Engineer: Which surface of the target does this antibody cover?

Analyst: A stretch of strand, the helix that follows it and nearby loops, where glutamates lie among nonpolar side chains. The target is a DUF4258 domain-containing protein from Bacillaceae. All the structures and outcomes we discuss are model predictions, not measurements.

Engineer: The target sequence is: MFDKKQLKDFMKERFSLTVDTRMIGEETVLLYHEELDESLISKDMLQQLPNPVLFQTYIYNKQSEWIIGVALESETNNPLFLICLKDGERVYSRNLK

The starting antibody Fv is: VH: QVQLQESGPGLVKPSETLSLTCTVSGFSVSKGIWHWVRQAPGKGLEWLGVIAGSGTTHYNTPFTSRLTISVDTSKNQFSLKLSSVTAADTAVYYCARPYQNALDHWGQGTLVTVSS VL: EIVLTQSPDFQSVTPKEKVTITCRASQSVWNELHWYQQKPDQSPKLLIKHASTLESGIPSRFSGSGSGTDFTLTINSLEAEDAATYYCQQTLTPLLTFGQGTKLEIK

Here is the predicted structure of the unmutated complex.
């Protein structure tokens, strides 16, 4: 399970950014591959993800707009893939399987 | 603007196959997500299944053995086939399209009566 | 499978009064819960998406709240045109489900 505490630790470790978890917006959305932007997630990665994919999305707006998406396995909530956007651009992604 | 229109026979005999088509205009069927929903007279909404433009399908559990949803990209249509129908399959059938998961576009619906 | 249970099944309400309709999910659906209005002989119409976001063109007297398993649709000052059946629906899983519906009559 990927949660706001793990997100806080990840942002500090990866980006040297200290985030206030009370300021993190959270949204869960089911997205079909047809709805995903290929410029952000490659076709090879999509083939490793279920269709549709459950995303847990975290939004943090301070000096920059941060969007962190975690693809989850729908029945277990196990994290499959993580993508980080800064001001609309992908700055990090990782297969979590 | 996206528009959805159901078509097909209004009367189907018991044990035969119910076949409906939804014609999509204003959007490519291959790039969208397409649902079938039905409503028996005086009853609530019942979700039947979904097809993504790529062909991926999910069917409501009671229908997995009888239901087939397919896409015809050359005609910009998606279709429903429900085999072995009974009177319990008499309903208004709707096609629908989601935006951000919520079904914001619906066809007008077509009544299908299963009767000998 | 996620079961959605609405309450009440039926309600008769005086115009201008506040109406509350509830939807309870058998397991968490986060905010992937939507509300539809259906008038007789018409297609359903989306009112509220993602628990609380009002769909464009829907009057502001409609609002939604809740997350997880307990959700509420509120009509603040009921109008005669609001006589309809209301459905909740979840989209957290590929197997979509609707609530059984709440029929609302105006007196």
């Amino acid at each position: 399970m990927f949660d706001k505490k793990q997100l806080k630790d990840f942002m500090k470790e990866r980006f040297s950014l200290t985030v206030d978890t009370r300021m993190i917006g959270e949204e869960t959305v089911l997205l079909y591959h047809e709805e995903l932007d290929e410029s952000l997630i490659s076709k090879d990665m999509l083939q490793q993800l279920p269709n549709p994919v459950l995303f847990q999305t975290y939004i943090y707006n301070k000096q920059s707009e941060w969007i962190i998406g975690v693809a989850l396995e729908s029945e277990t909530n196990n994290p499959l893939f993580l993508i980080c956007l800064k001001d609309g651009e992908r700055v990090y992604s990782r297969n979590l399987k | 603007q996206v528009q959805l229109q159901e078509s097909g026979p209004g009367l189907v005999k018991p044990s035969e196959t119910l076949s409906l088509t939804c014609t999509v205009s204003g959007f490519s069927v291959s790039k969208g997500i397409w649902h079938w929903v039905r409503q028996a007279p005086g009853k609530g909404l019942e979700w039947l299944g979904v097809i993504a433009g790529s062909g991926t399908t999910h069917y409501n559990t009671p229908f997995t053995s009888r239901l087939t949803i397919s896409v015809d990209t050359s005609k910009n249509q998606f279709s429903l086939k429900l085999s072995s129908v009974t009177a319990a399959d008499t309903a208004v059938y709707y096609c629908a399209r989601p935006y951000q998961n919520a079904l914001d576009h619906w066809g007008q619906g077509t009544l299908v009566t299963v009767s000998s | 499978e996620i079961v959605l249970t609405q309450s009440p099944d039926f309600q008769s309400v005086t115009p201008k009064e506040k109406v509350t309709i509830t939807c309870r999910a058998s397991q968490s659906v986060w905010n992937e819960l939507h509300w539809y209005q259906q008038k007789p002989d018409q297609s359903p119409k989306l009112l509220i998406k993602h628990a609380s976001t009002l769909e464009s063109g829907i009057p502001s007297r409609f609002s939604g709240s809740g997350s997880g398993t307990d959700f509420t649709l509120t009509i603040n000052s009921l109008e005669a045109e609001d006589a309809a059946t209301y459905y909740c629906q979840q989209t957290l899983t590929p197997l979509l489900t609707f609530g059984q519906g709440t029929k609302l009559e105006i007196k």

Numbering runs sequentially along each chain and follows no antibody scheme. Binder residues carry VH or VL, and all others belong to the target. Each candidate is made from the best design so far, the reference, and compared with it. What happens with VH His58Tyr and VL Thr93Arg?

Analyst: The candidate ranks far lower. In the starting design, VH His58 in CDR-H2 hydrogen-bonds to the backbone of target Asn51 and rests against Pro52, while VL Thr93 in CDR-L3 only grazes Leu30. Both replacements are larger, but the mutant cannot be placed reliably on the target, so the contacts don't show which is responsible.

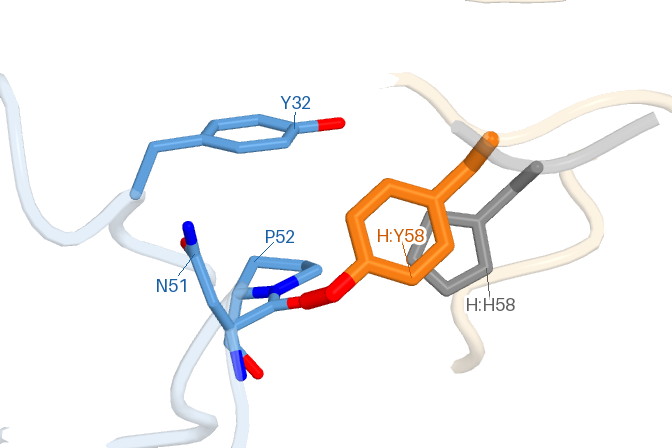
VH His58Tyr with target Tyr32, Asn51 and Pro52, showing the old side chain in gray, the new one in orange and target residues in blue. The close-ups each come from a single predicted structure, whose polar contacts are dashed; the text counts only contacts that most of the models share.

Engineer: What about VH Ile33Leu, in CDR-H1?

Analyst: It comes out far behind in the prediction. The isoleucine lies against target Tyr32, Glu34 and Glu35, and with leucine the binding position is uncertain. The two side chains are the same size but branch at different carbons, which suggests that shape matters here.

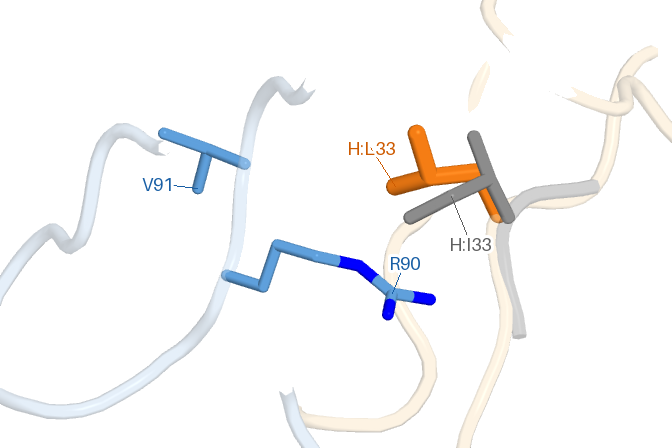
VH Ile33Leu with target Arg90 and Val91, the old binder overlaid on the new pose.

Engineer: And VH Ser30His with VH Lys31Asn, in the same loop?

Analyst: That ranks about level, so the reference stays. Both positions merely brush target Glu34, before and after. Losing the lysine's positive charge beside an acidic residue might seem costly, but these side chains appear too peripheral to matter much.

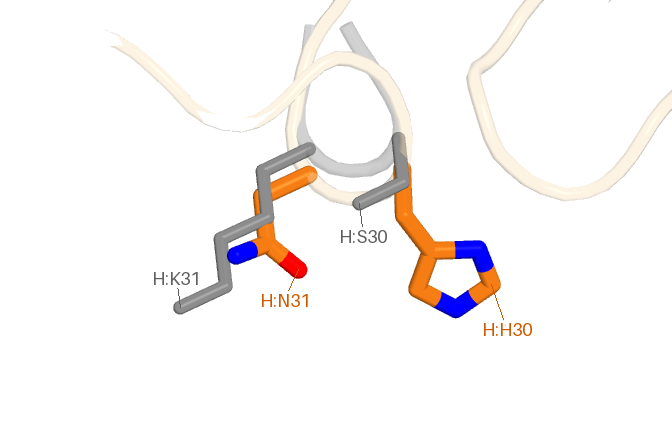
VH Ser30His and VH Lys31Asn, with no target residue near enough to draw.

Engineer: How do VH Ile33Val and VH Asn101Gln fare together?

Analyst: The candidate is predicted to bind more tightly and becomes the reference. Valine keeps isoleucine's branching next to the backbone but is a carbon smaller. It still meets target Tyr32 and Glu35 and gives up Glu34. In CDR-H3, VH Gln101 lies against Val29, where the asparagine had bonded to the Leu30 backbone. VH Val50 also gains contact with Tyr32. A better fit may outweigh the lost hydrogen bond, though neither mutation can be credited alone.

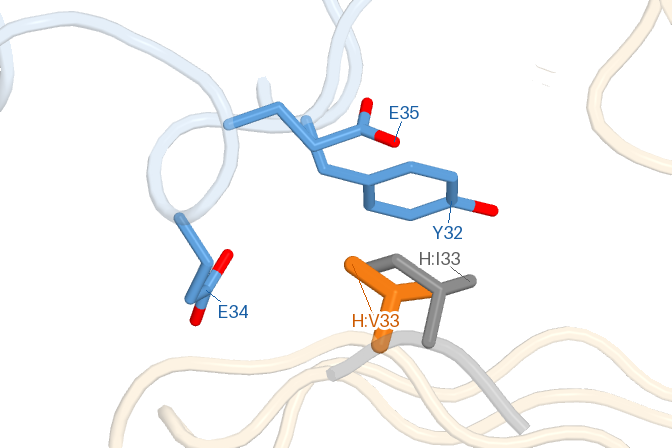
VH Ile33Val with target Tyr32, Glu34 and Glu35.

Engineer: What does VL Asn31Ser do, in CDR-L1?

Analyst: It ranks higher and is carried forward. The asparagine hardly reaches target Thr28, whereas serine makes both backbone and side-chain hydrogen bonds with Glu27. Its neighbor VL Trp30 gains a hydrogen bond to Thr28. A hydroxyl suits a carboxylate, and the shorter side chain probably lets the loop settle against the strand.

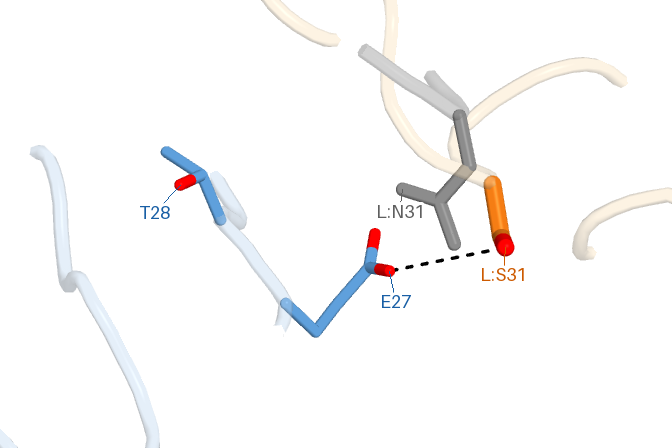
VL Asn31Ser with target Glu27 and Thr28.

Engineer: How about VH Ser30Asn?

Analyst: The prediction is essentially unchanged, and serine stays. Either residue only skims target Glu34, so the amide finds no new partner.

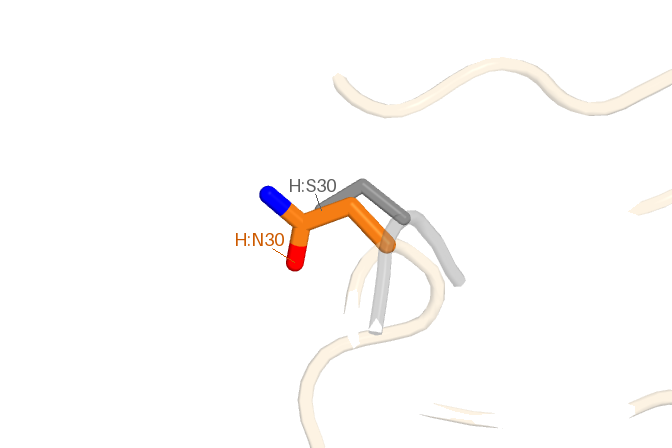
VH Ser30Asn, with no target residue within drawing range.

Engineer: And VL Glu32Val, in CDR-L1?

Analyst: That is computed to be strongly unfavorable. The glutamate contacts target Val29 and sits near the like-charged Glu27. Valine removes that repulsion but meets Thr28 instead of Val29. VL Trp30 loses its contacts with Glu26 and Glu27 and its bond to Thr28, and picks up Asn77. VL His50 now bonds to Glu27 and VH Gln101 touches Leu30, without making up the difference. My inference is that a short nonpolar side chain here shifts the loop on the strand.

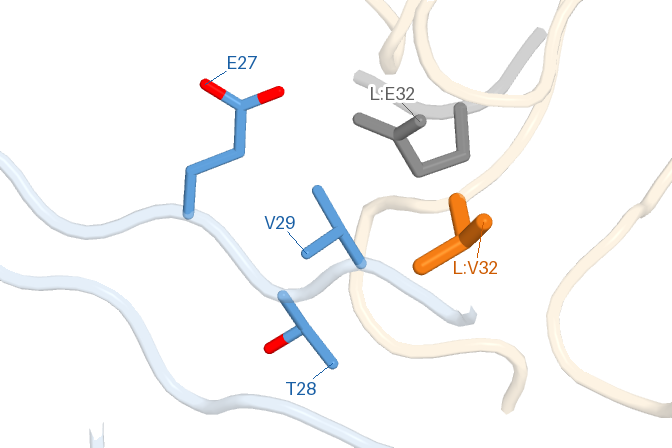
VL Glu32Val with target Glu27, Thr28 and Val29.

Engineer: What comes of VH Ser30Tyr?

Analyst: It ties with the reference, near enough, and isn't kept. Like serine, the much larger ring makes only glancing contact with target Glu34, as expected of a position on the rim.

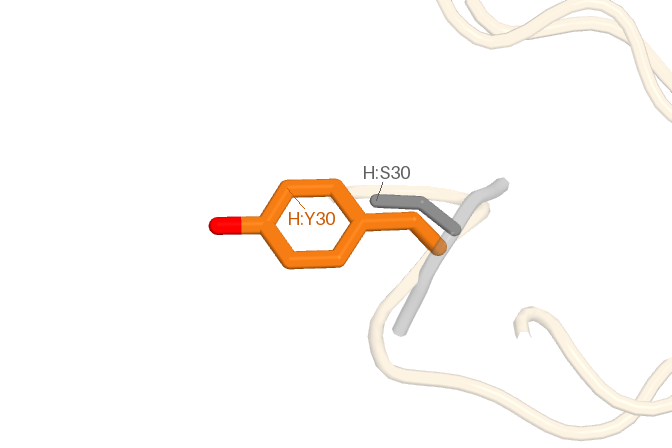
VH Ser30Tyr, with no target residue close enough to show.

Engineer: What about VH Lys31Arg with VL Leu92Trp?

Analyst: The pair falls far behind in the prediction. VH Lys31 is at the fringe of target Glu34, while VL Leu92 in CDR-L3 sits against Thr28. Tryptophan might be too bulky for that space, but there is no dependable model of the mutant complex to confirm it.

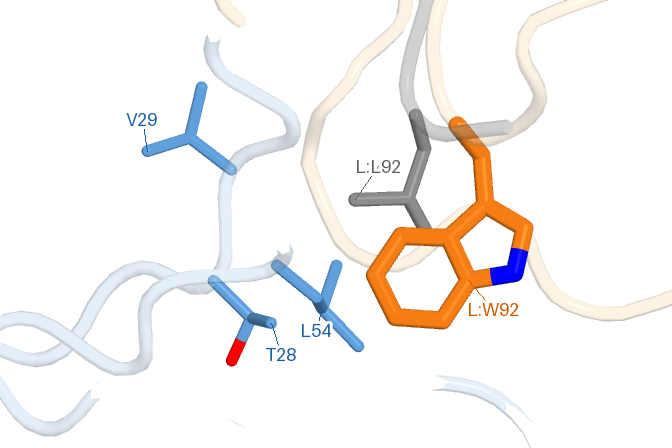
VL Leu92Trp with target Thr28, Val29 and Leu54.

Engineer: And VH Pro98Arg with VL Glu32Gln?

Analyst: This candidate comes out ahead in the prediction, and both mutations enter the reference. In CDR-H3, the proline scarcely reaches target Glu35. Arginine forms a salt bridge with it, lies along Tyr32 and Glu35, and hydrogen-bonds to the Leu30 backbone. VL Gln32 keeps the glutamate's length and its Val29 contact, but replaces the like charge with an amide that bonds to Glu27 and the Thr28 backbone. VH Val50 loses its close contact with Tyr32. Both mutations suit an acidic surface, and their shares of the gain can't be separated.

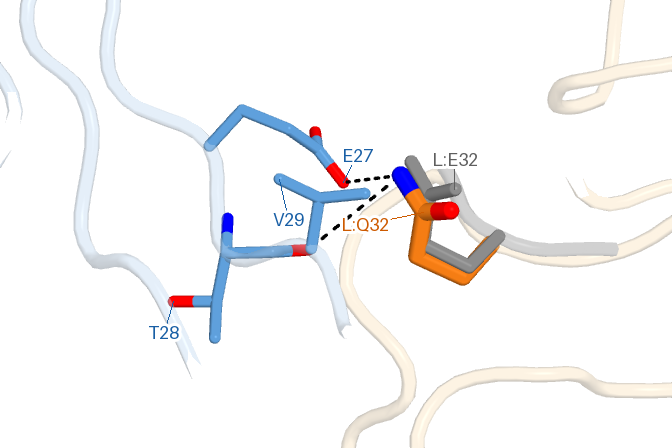
VL Glu32Gln with target Glu27, Thr28 and Val29.

Engineer: How do VH Val50Gln and VH Arg98His compare with that?

Analyst: Together they rank lower. In CDR-H2, glutamine turns valine's marginal contact with target Tyr32 into a close one with a hydrogen bond. Histidine still touches Tyr32 and Glu35 and bonds to Glu35, as VH Gln101 now does. However, the arginine's salt bridge and its bond to the Leu30 backbone are gone, VH Val33 loses Glu35, and VH Ala52 loses Tyr32. A shorter, mostly neutral histidine may be a poor substitute, though the glutamine could also contribute.

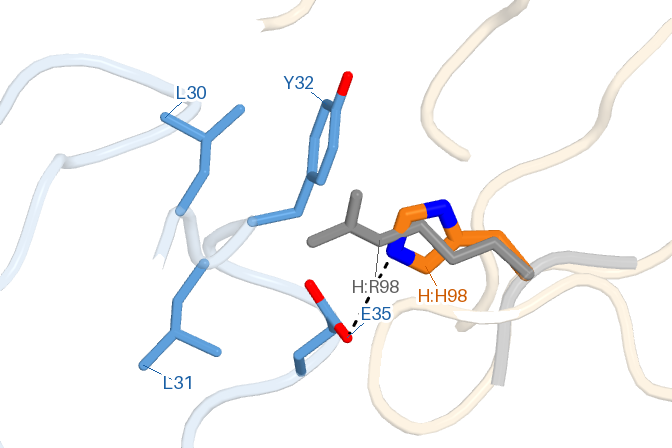
VH Arg98His with target Leu30, Leu31, Tyr32 and Glu35.

Engineer: What of VH Gly53Leu with VL Gln32Arg?

Analyst: The candidate is predicted to bind more weakly. The glycine in CDR-H2 makes a backbone hydrogen bond to target Glu34, which leucine only brushes. VL Arg32 forms a salt bridge with Glu27 and keeps Val29, but lacks the glutamine's bond to the Thr28 backbone. Elsewhere VH Val33 loses Glu35, while VH Val50 gains Tyr32, VH Gln101 gains Leu31 and VH Thr56 bonds to the Asn51 backbone. The lost bonds may be worth more than these additions, and either mutation could carry the cost.

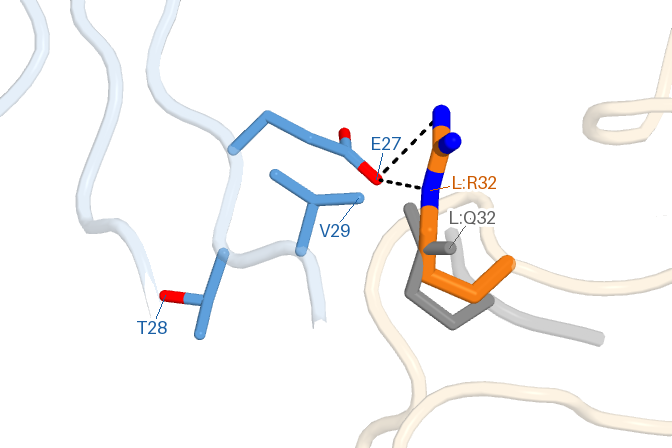
VL Gln32Arg with target Glu27, Thr28 and Val29.

Engineer: And VH Val50Leu with VH Ala52Asn, both in CDR-H2?

Analyst: That combination is computed to be unfavorable. Leucine reaches target Tyr32 better than valine does, but the asparagine gives up alanine's contact with that ring to touch and bond to Glu34. VH Ser54 loses its own bonds to Glu34, VH Val33 shifts from Glu35 to Glu34, and VH Gln101 gains bonds to Glu35. The new amide may simply displace a partner that already serves Glu34 well.

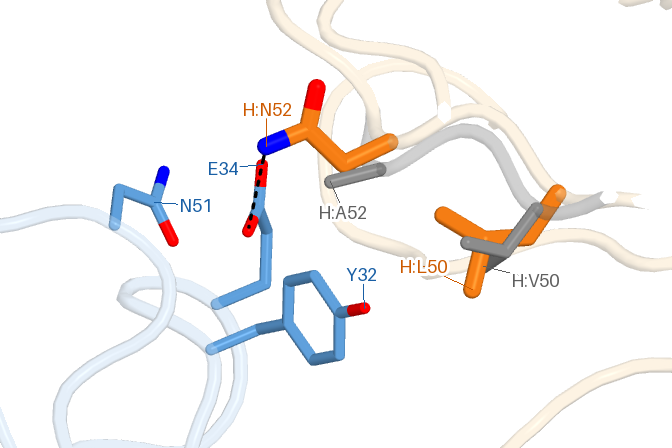
VH Ala52Asn and VH Val50Leu with target Tyr32, Glu34 and Asn51.

Engineer: What happens with VH Gln101Asn and VL Trp30Tyr?

Analyst: They come out behind in the prediction. The asparagine recovers its bond to the backbone of target Leu30 in place of the Val29 contact. VL Trp30 spans Glu26, Glu27 and Thr28 and hydrogen-bonds to Thr28, whereas tyrosine just rests on Thr28. The smaller ring's reduced coverage is a plausible cause, though this pair doesn't isolate it.

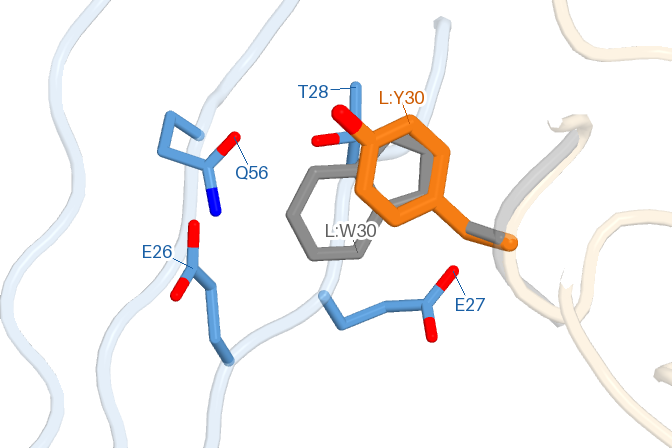
VL Trp30Tyr with target Glu26, Glu27, Thr28 and Gln56.

Engineer: And VL Trp30Thr by itself?

Analyst: It ranks below the reference. Threonine touches target Thr28 and bonds to its backbone and to Glu27, and VH Val50 regains Tyr32. But the tryptophan's broad contact across Glu26 and Glu27 disappears. With the tyrosine result, this suggests that covering the strand matters more here than adding hydrogen bonds.

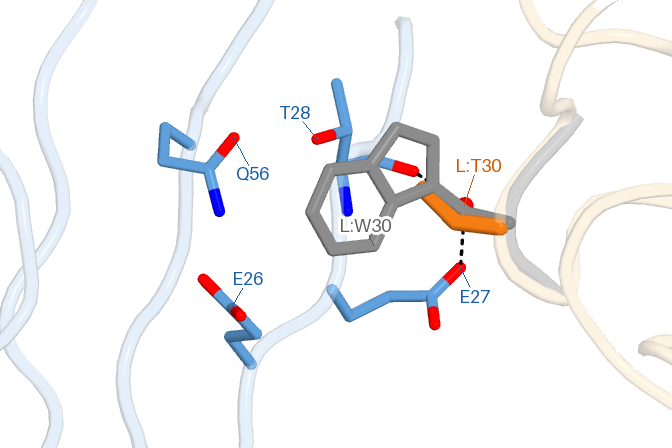
VL Trp30Thr with target Glu26, Glu27, Thr28 and Gln56.

Engineer: How about VH Val33Ile with VL Gln32Leu?

Analyst: Binding is predicted to be much weaker. Isoleucine adds target Glu34 back to its contacts, while VH Gly53 loses its backbone bond to that residue. Leucine keeps Val29, but its side chain cannot make the glutamine's bonds to Glu27 and Thr28. VL Trp30 also loses Glu26 and Glu27, although VH Gln101 gains a bond to the Leu30 backbone. The tryptophan's loss echoes VL Glu32Val, hinting that a nonpolar residue there unsettles the loop, but the isoleucine may share the blame.

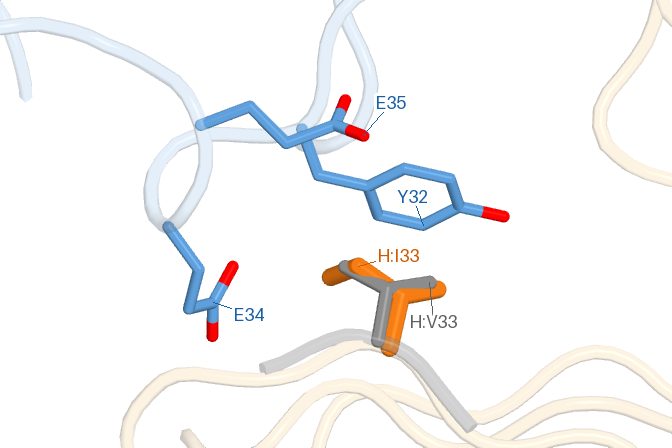
VH Val33Ile with target Tyr32, Glu34 and Glu35.

Engineer: What does VH Ala52Arg do?

Analyst: It ranks far lower. Alanine sits directly against target Tyr32, and with arginine no trustworthy binding arrangement emerges. The nearby glutamates might attract a positive charge, but there is probably too little room for so long a side chain.

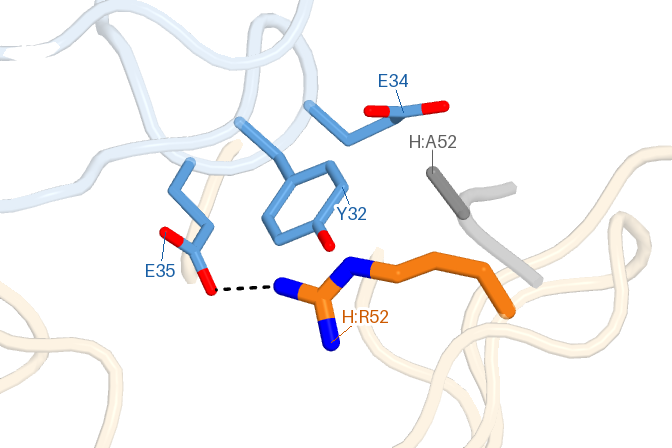
VH Ala52Arg with target Tyr32, Glu34 and Glu35.

Engineer: And VH Lys31Arg with VL Thr93Ser?

Analyst: The candidate comes out about even in the prediction, so neither is kept. These conservative mutations leave the faint contacts with target Glu34 and Leu30, respectively, as they are. Since VH Arg31 is tolerated here, VL Leu92Trp looks the likelier cause of the earlier pair's large drop.

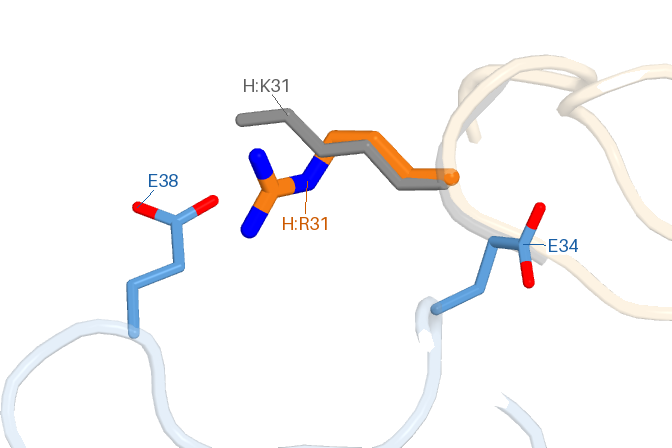
VH Lys31Arg with target Glu34 and Glu38.

Engineer: Which design is best overall?

Analyst: The one carrying VH Ile33Val, VH Pro98Arg, VH Asn101Gln, VL Asn31Ser and VL Glu32Gln. It ranks far higher than the start, and its interface is predicted with confidence. Its sequence is: VH: QVQLQESGPGLVKPSETLSLTCTVSGFSVSKGVWHWVRQAPGKGLEWLGVIAGSGTTHYNTPFTSRLTISVDTSKNQFSLKLSSVTAADTAVYYCARRYQQALDHWGQGTLVTVSS VL: EIVLTQSPDFQSVTPKEKVTITCRASQSVWSQLHWYQQKPDQSPKLLIKHASTLESGIPSRFSGSGSGTDFTLTINSLEAEDAATYYCQQTLTPLLTFGQGTKLEIK

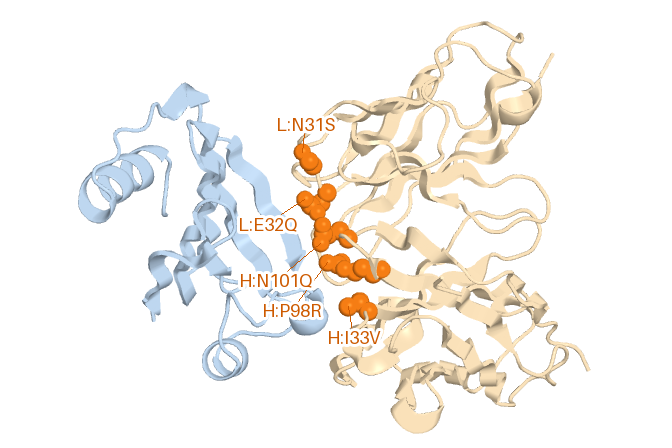
The whole final complex, with the target in pale blue, the binder in pale orange and the side chains that differ from the start as orange spheres.

Engineer: So what does this target want from a binder?

Analyst: Along the target strand from Glu26 to Val29, the predictions favor a broad aromatic ring followed by neutral hydrogen-bonding residues: VL Trp30, a small VL Ser31 and a longer VL Gln32. VL Leu92, VH Gln101 and VL Pro94 add contact with Thr28, Val29 and Leu30, respectively.

Around target Tyr32, Glu34 and Glu35, they favor compact side chains at VH Val33 and VH Ala52, hydrogen bonds to Glu34 from VH Gly53 and VH Ser54, and a long, positive VH Arg98 that reaches both Glu35 and the Leu30 backbone. VH Thr56 and VH His58 meet the loop at Asn51 and Pro52. Several of these preferences rest on paired mutations or on contacts alone, and VH positions 30 and 31 seem to offer little gain.

The predictions argue against leucine at VH 33, bulk at VH 52 and probably VL 92, smaller residues at VL 30, and nonpolar ones at VL 32. Acidic as this surface is, they favor added positive charge only where it appears to fit without disrupting the neighboring hydrogen bonds.